# Mutating a nanobody against a YciI-like protein

The site on this YciI-like protein from Pseudomonadota posed a mixed chemical problem. A strand offered exposed backbone groups and a row of polar and hydrophobic side chains, while a neighbouring helix presented positive charge. A nanobody had to accommodate both in one pose.

Target sequence: MKNIFVVILRYIVPIETIDEYRSAHLNFLDHLYTKGVFITSGTQNPRSGGIMLAKAENRSALKTILAEDPFNVHNLAEYQIIEFTPTRYSEKFKAILDETQ

Starting nanobody: QVQLVESGGGSVQAGGSLRLSCAASGSLSSISVLGWFRQAPGKEREGVAALDTRDGSTYYANSVKGRFTVSLDNAKNTVYLQMNSLKPEDTALYYCAAARWSILRPLSLGLYDYWGQGTQVTVSA

Predicted structure:
């Protein structure tokens, strides 16, 4: 079973600047959802950043993927990466964990 | 609960070498990133080198690549910065820092949890 990563994204520029790159960021996310890398993502409440839940082979692979995020490329956010191994989960979440990509 | 103490600073002529040490009190088992930062007079603090303790990745500012090496001695809870071929522009107060979680850009300041007091490095022409 691959490990799960929590990625915490902290905006370091005004929200107006974040909004200018939002479409590019969402396109980046869409590609990775298609590849099964991201499980879910969302804006923090209050809006100060984002959170992504990801499956990846390892930490280095995820770092390489995240380096291509437009928010990273343009220095709009800082990323904290927390890895954990799921040991308990709901029945519906088990199907996601059983996927190997 | 991690305290960081830098040592090994001093004065050296251009072309010389120094080795900085950063001793940690407390457990490094909860630390994912160790970094070295510096601040020259009149300038902003900048990242110099960093090491991700979980995957062994190292990171260097372009200005120090090939001259500086970051390393960790787990048995001594000490991170080192070996500085070779020193230049006057390397003159700065050097800080050690640690973070609990991995950081995508570990040469950026914003996600480090613990900071040392700094040790002065002076490089004369």
């Amino acid at each position: 079973m691959k490990n799960i990563f929590v990625v915490i994204l902290r905006y370091i520029v005004p929200i107006e600047t974040i909004d200018e790159y939002r479409s590019a960021h969402l396109n980046f996310l869409d590609h990775l959802y298609t590849k099964g890398v991201f499980i879910t993502s969302g804006t923090q409440n209050p809006r100060s950043g984002g959170i992504m839940l990801a499956k990846a082979e390892n930490r280095s692979a995820l770092k390489t993927i995240l380096a291509e995020d437009p928010f990273n490329v343009h220095n709009l956010a800082e990323y904290q990466i927390i890895e954990f191994t799921p040991t308990r989960y709901s029945e519906k979440f088990k199907a996601i964990l059983d996927e190997t990509q | 609960q991690v305290q960081l103490v830098e040592s090994g600073g001093g004065s050296v002529q251009a072309g010389g070498s120094l080795r900085l040490s950063c001793a940690a009190s407390g457990s490094l088992s909860s630390i994912s990133v160790l970094g070295w930062f510096r601040q020259a007079p009149g300038k902003e603090r900048e990242g110099v080198a960093a090491l991700d303790t979980r995957d062994g990745s190292t990171y260097y500012a372009n200005s120090v690549k090939g001259r500086f090496t970051v390393s960790l001695d787990n048995a001594k809870n000490t991170v080192y910065l070996q500085m070779n071929s020193l230049k006057p522009e390397d003159t700065a107060l050097y800080y050690c820092a640690a973070a609990r979680w991995s950081i995508l850009r570990p040469l950026s300041l914003g996600l480090y949890d613990y900071w040392g007091q700094g040790t002065q490095v002076t490089v004369s022409a």

All structures and outcomes here came from computation, and no affinity was measured. Residues are numbered sequentially along each chain, without an antibody numbering scheme.

In the starting model, the binder's CDR3 ran along the target strand, with S102 and L104 making backbone hydrogen bonds to target I81 and Y79. CDR2 faced target R59 and K63. Each variant was compared with its parent, the best design up to that point. All mutations were in the binder.

## 1. D52M/S108K

Binder D52, in CDR2, formed a salt bridge with target K63, and S108, in CDR3, grazed target E78. The short version for D52M/S108K: likely much worse binding. No reliable pose emerged, and the parent stayed. Methionine cannot pair with lysine as a carboxylate does, a plausible cost, although S108K could also have contributed.

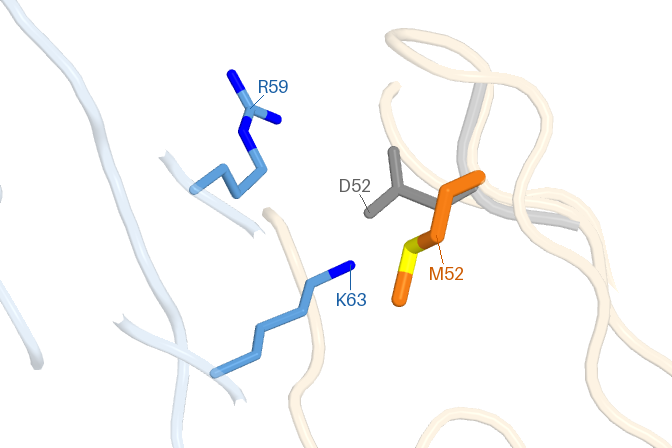
D52M near target R59 and K63, overlaid on the parent's pose, with the old side chain gray, the new one orange and target residues blue. Each close-up shows one of several predicted models, with close polar atoms joined by dashes; a bond that most other predictions lack is treated as absent in the text.

## 2. S102L/R105L

In CDR3, binder S102 hydrogen-bonded to target R59, and R105 to the backbone and side chain of target N72. The binder with S102L/R105L was predicted to be a far weaker hit than the parent and was dropped. Its placement was uncertain. Leucine side chains cannot hydrogen-bond, so polar partners may have gone unsatisfied at either position.

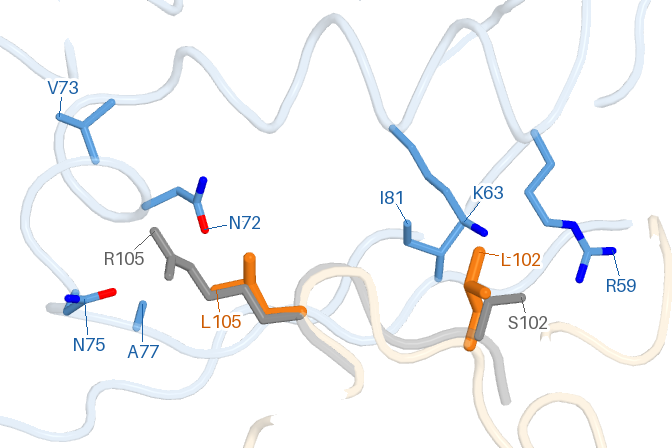
S102L/R105L overlaid on the parent's pose, near target R59, K63, N72 and I81.

## 3. G110W/L111R

Further along CDR3, the backbone of binder G110 hydrogen-bonded to target R10, and L111 rested against target E78, Y79 and Q80. G110W/L111R sharply impaired predicted binding and was discarded. The complex could not be modelled with confidence. Tryptophan may have crowded the loop, or arginine may have suited the leucine's site poorly, with positive target R10 nearby.

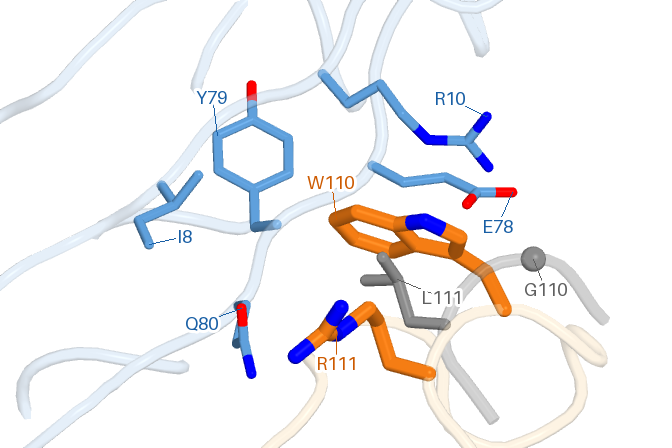
G110W/L111R beside target I8, R10, E78, Y79 and Q80.

## 4. S32L/R105K

Binder S32, in CDR1, lay at the fringe of target R59, while R105 hydrogen-bonded to target N72. Against the target, S32L/R105K made for a much worse predicted binder, so the parent was retained. There was no dependable pose. Lysine keeps the charge but lacks arginine's broad hydrogen-bonding group, which might have mattered, as might the added bulk at position 32.

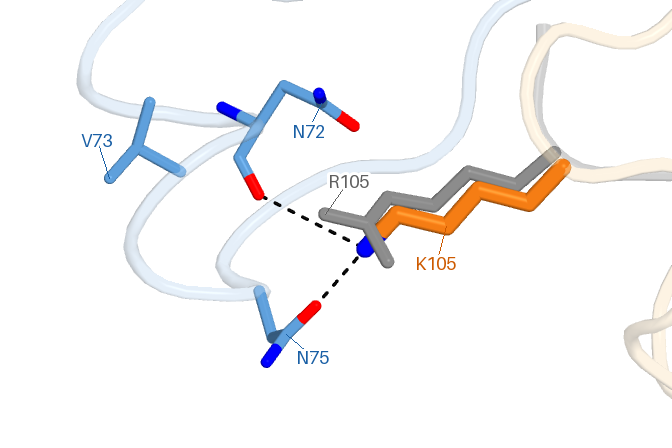
R105K near target N72, V73 and N75.

## 5. S102D/I103V

Binder S102 hydrogen-bonded to target R59, and neighbouring I103 brushed target Y79. If tested, S102D/I103V would be expected to come out ahead of the parent, and it became the new parent.

D102 formed salt bridges with target R59 and K63 and kept the backbone bond to I81, while V103 remained peripheral. Binder D52 and D55 gained salt bridges to target R59, although D55 and binder Y59 lost their links to target K63. Placing an acid between basic side chains was the likeliest source of the gain.

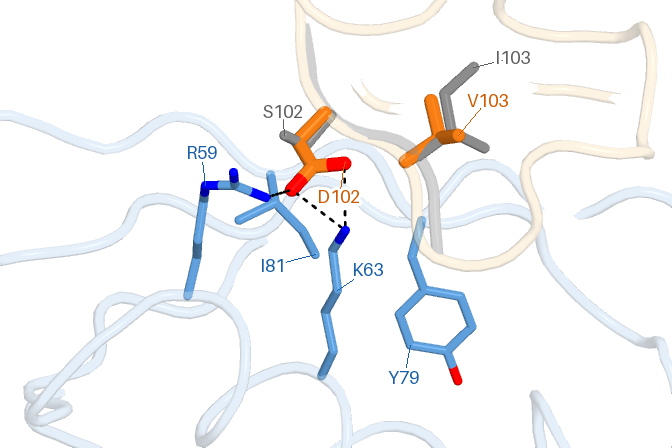
S102D/I103V among target R59, K63, Y79 and I81.

## 6. D102N/R105F

Binder D102 paired with target R59 and K63, and R105 now nestled against target N72 and N75, hydrogen-bonding to both. When D102N/R105F was introduced, the predicted complex was far weaker, and the variant was set aside. No credible pose was found. Asparagine removed the charge and phenylalanine removed the side-chain donors, so either could have been responsible.

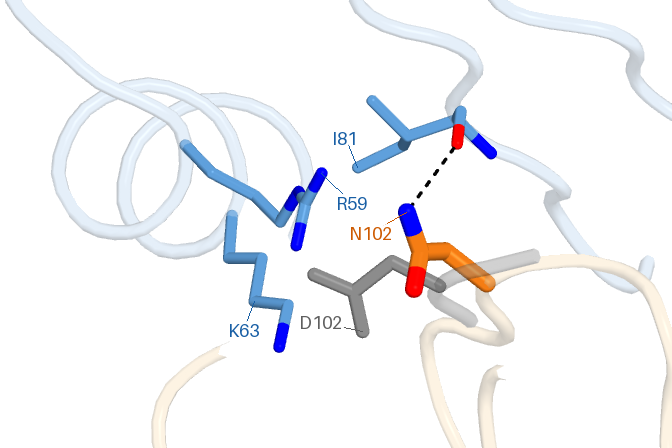
D102N near target R59, K63 and I81.

## 7. R54D/D102K

Binder R54, in CDR2, leaned on target R59 despite their like charges, and D102 bridged target R59 and K63. The short version for R54D/D102K: likely much worse binding. The pose was unresolved, and the parent stood. Lysine at 102 would face positive charges, probably outweighing any benefit from an acid at 54.

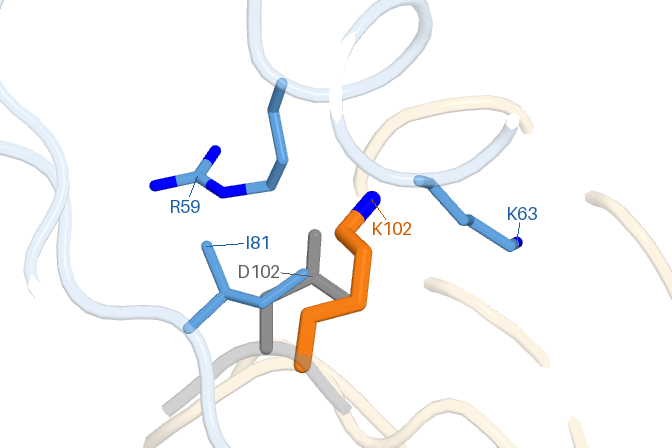
D102K near target R59, K63 and I81.

## 8. R54F/D102S

Binder R54 again started beside target R59, and D102 between target R59 and K63. The binder with R54F/D102S was a weaker predicted hit than the parent and was not kept. F54 lay against target R59, and S102 hydrogen-bonded to target K63 while retaining its backbone bond. The salt bridges from 102 disappeared, as did that from binder D55, suggesting that a neutral hydrogen bond only partly replaced the charge.

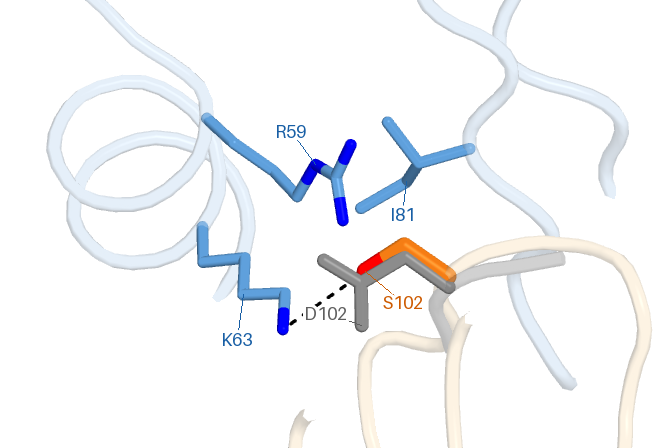
D102S near target R59, K63 and I81.

## 9. R54K/L111F

Binder R54 sat close to positive target R59, and L111 covered target E78, Y79 and Q80. R54K/L111F was worth a look, because it improved predicted binding, and both mutations were carried forward.

F111 kept the leucine's contacts and also reached target I8 and R10, while K54 only skimmed target R59. Binder S108 settled against target E78, and the G110 backbone switched its hydrogen bond from target R10 to E78. Broader coverage of the sheet, reduced repulsion, or both could explain the gain.

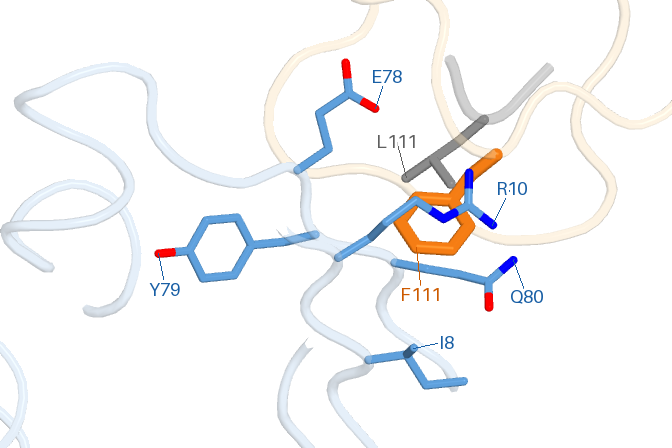
L111F against target I8, R10, E78, Y79 and Q80.

## 10. Y59R/D102Y

Binder Y59, in CDR2, made only glancing contact with target K63, whereas D102 paired with target R59 and K63. Against the target, Y59R/D102Y made for a far worse predicted binder and was rejected. The new arginine found no lasting partner. Y102 lay against target R59, K63 and I81, but the salt bridges from 102 and binder D55 were gone. Bulk apparently did not substitute for charge, and the extra cation may have added repulsion.

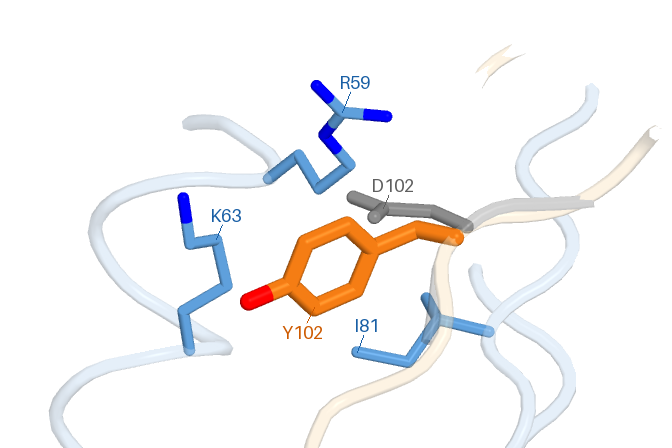
D102Y near target R59, K63 and I81.

## 11. K54S/F111K

Binder K54 skimmed target R59, and F111 spread across the sheet, contacting target I8, R10 and E78 to Q80. If tested, K54S/F111K would be expected to fall far behind the parent, which was kept. The model gave no trustworthy pose. As with arginine earlier, a cation at 111 may have been unwelcome near target I8 and R10, though neither was tried alone.

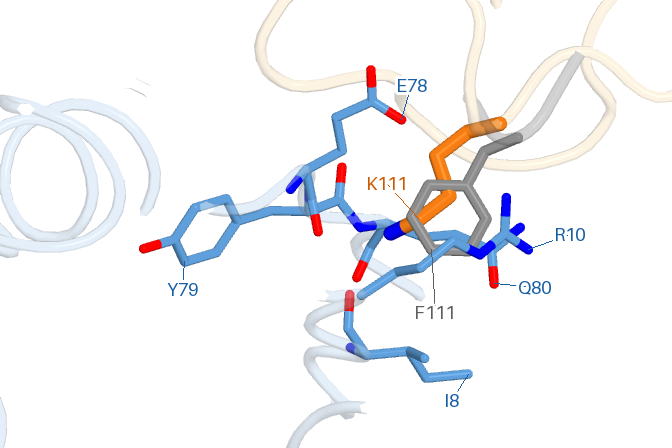
F111K overlaid on the parent's pose, beside target I8, R10, E78, Y79 and Q80.

## 12. K54R/F111G

Binder K54 was marginal to target R59, while F111 covered the patch around target Y79. When K54R/F111G was introduced, the predicted complex was weaker, and the parent remained. R54 again pressed close to the like charge of target R59. G111 scarcely reached target R10 and Q80, and binder S108 lost its packing with target E78. Lost surface contact and renewed repulsion were both plausible costs.

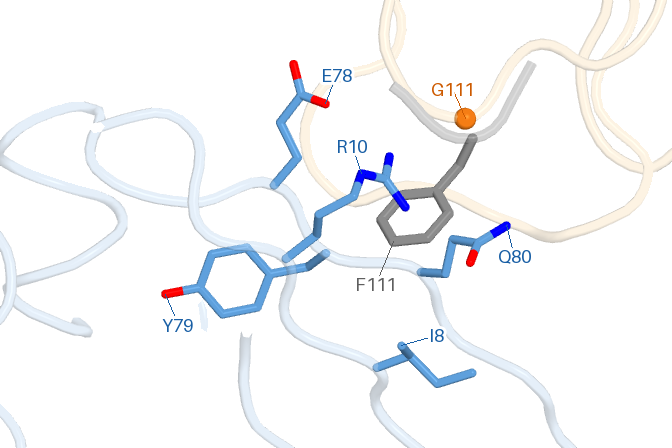
F111G beside target I8, R10, E78, Y79 and Q80.

## 13. D52S/D102M

Binder D52 formed a salt bridge with target R59, and D102 with target R59 and K63. The short version for D52S/D102M: likely much worse binding. It was not adopted. S52 made no persistent contact, and M102 kept the backbone bond and lay against target R59. Binder D55 also lost its salt bridge. Binder Y59 regained a hydrogen bond to target K63, apparently too little to replace the acidic cluster.

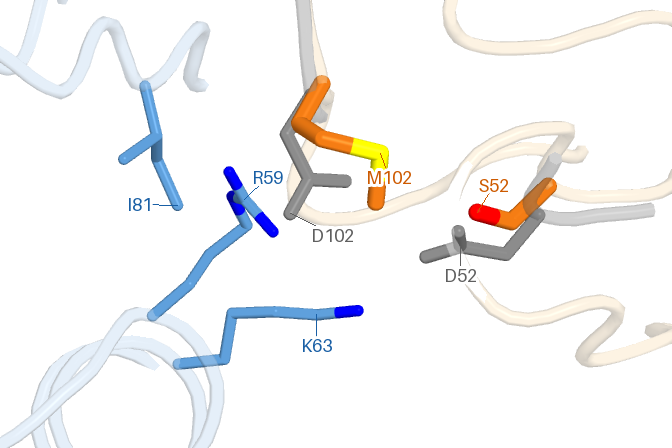
D52S/D102M near target R59, K63 and I81.

## 14. Y59N/F111M

Binder Y59 brushed target K63, and F111 contacted target I8, R10 and E78 to Q80. The binder with Y59N/F111M was a far weaker predicted hit, leaving the parent in place. N59 had no stable target contact, M111 no longer reached target I8 or R10, and binder D102 lost its packing against target K63.

These contacts did not explain the size of the drop, since the variant with glycine at 111 had suffered less. Binder Y59 may have mattered more than its light contact suggested.

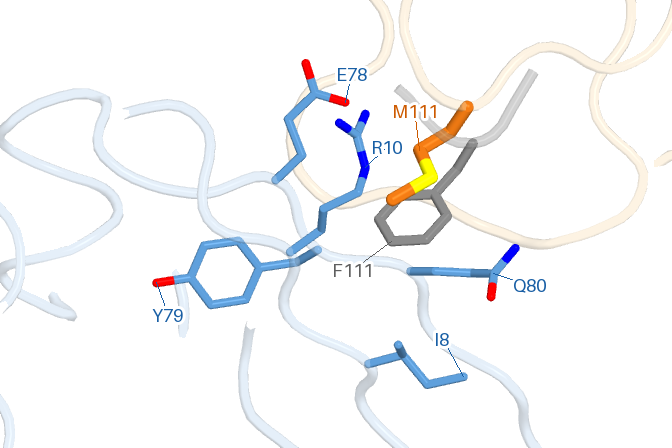
F111M beside target I8, R10, E78, Y79 and Q80.

## 15. V103I/S108M

Binder V103 lightly touched target K63, Y79 and I81, and S108 rested against target E78. V103I/S108M was worth a look, because it improved predicted binding, and it became the parent.

The restored I103 stayed peripheral, and M108 lay against target E78. Binder D52 regained its salt bridge to target K63, D102 added packing against target R59, and the G110 backbone recovered its bond to target R10. The loop may have seated better overall, but neither mutation could be credited alone.

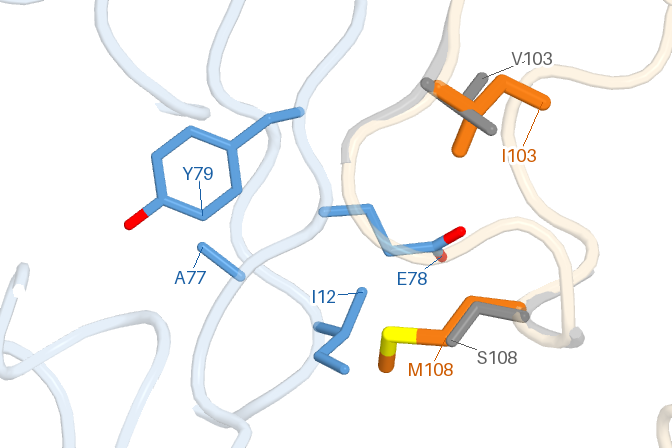
V103I/S108M with target I12, A77, E78 and Y79.

## 16. K54Q/W101A

Binder K54 grazed target R59, and W101, in CDR3, lay over target Q80 and I82. Against the target, K54Q/W101A made for a worse predicted binder and went no further. Q54 made closer contact with target R59, while A101 kept target Q80 but lost I82. Uncovering that hydrophobic side chain was the more likely cost.

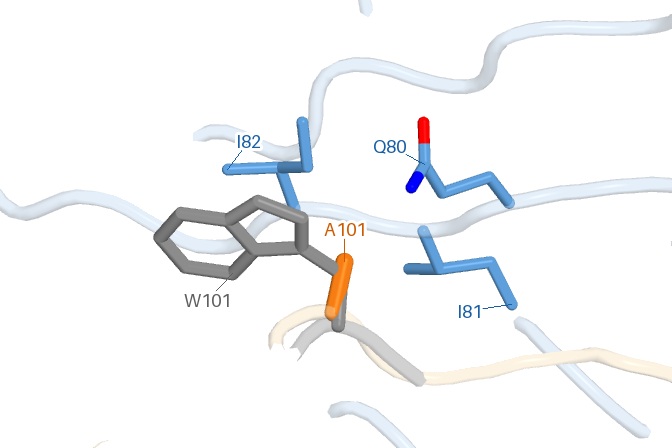
W101A near target Q80, I81 and I82.

## 17. D55N/D102N

Binder D55, in CDR2, paired with target R59, and D102 with target R59 and K63. If tested, D55N/D102N would be expected to finish far behind the parent, which was retained.

N55 had no consistent contact. N102 kept its backbone bond and hydrogen-bonded to target K63, but binder D52 lost its salt bridge to that lysine. Added hydrogen bonds, from the binder's I103 backbone to target K63 and from binder R105 to target N72, did not compensate. Because asparagine nearly matches aspartate in shape, the result pointed to charge at one or both positions.

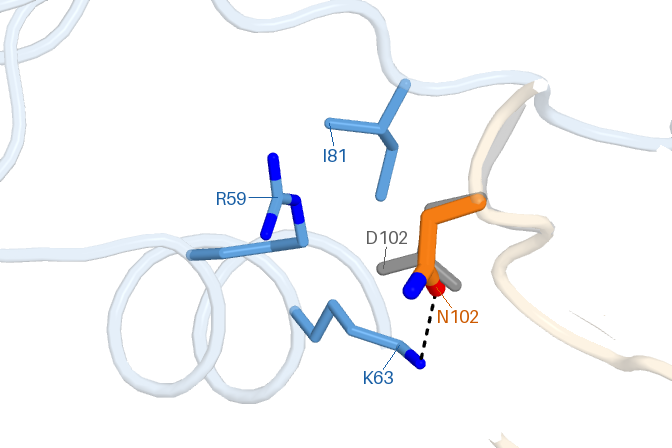
D102N near target R59, K63 and I81.

## 18. I103F/M108S

Binder I103 brushed target K63 and Y79, and M108 leaned on target E78. When I103F/M108S was introduced, the predicted complex was far weaker, and the parent was kept. F103 made only faint contacts, while S108 hydrogen-bonded to target E78. Binder D55 lost its salt bridge to target R59, and F111 lost target I8. Earlier parents had carried S108, so suspicion fell on the ring at 103, which may have shifted the loop.

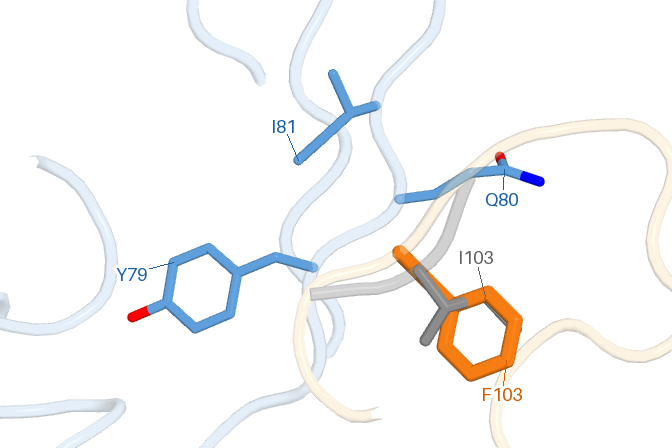
I103F near target Y79, Q80 and I81.

## What the target wants from a binder

The best design was variant 15, which carried R54K/S102D/S108M/L111F relative to the start. It had a confidently modelled interface and was predicted to bind far better than the starting nanobody.

Final nanobody: QVQLVESGGGSVQAGGSLRLSCAASGSLSSISVLGWFRQAPGKEREGVAALDTKDGSTYYANSVKGRFTVSLDNAKNTVYLQMNSLKPEDTALYYCAAARWDILRPLMLGFYDYWGQGTQVTVSA

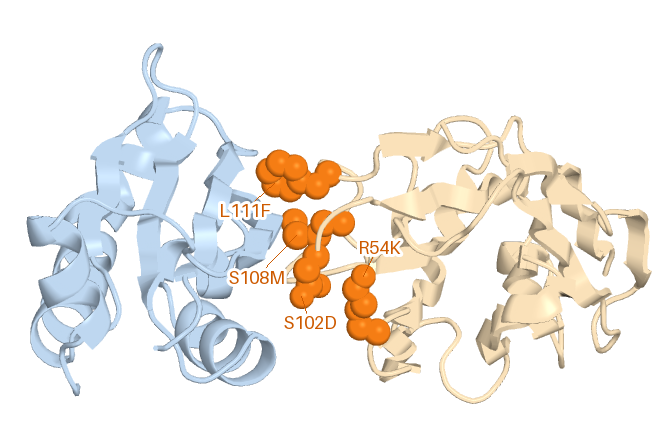
The final complex, with the target pale blue, the binder pale orange and the side chains that differ from the start as orange spheres.

Since mutations came in pairs, preferences at single positions remain inferences. The predictions favored acids at binder positions 52, 55 and especially 102, facing target R59 and K63. They also favored a CDR3 paired with the target strand through the backbones of 102 and 104. L104, which was never mutated, lay against target K63, L66, N72 and Y79.

Around that core, the preferred binder had aromatics at 101, over target Q80 and I82, and at 111, reaching target I8 and R10. It kept R105 for hydrogen bonds to target N72 and N75, and G110, whose backbone bonded to target R10 and E78. More tentatively, the predictions favored lysine at 54, tyrosine at 59, a branched aliphatic residue at 103 and methionine at 108.

The changes to avoid, on these predictions, were neutralizing or reversing the acidic cluster, replacing R105, shrinking either aromatic, placing a cation at 111, and adding a bulky ring at 103 or 110.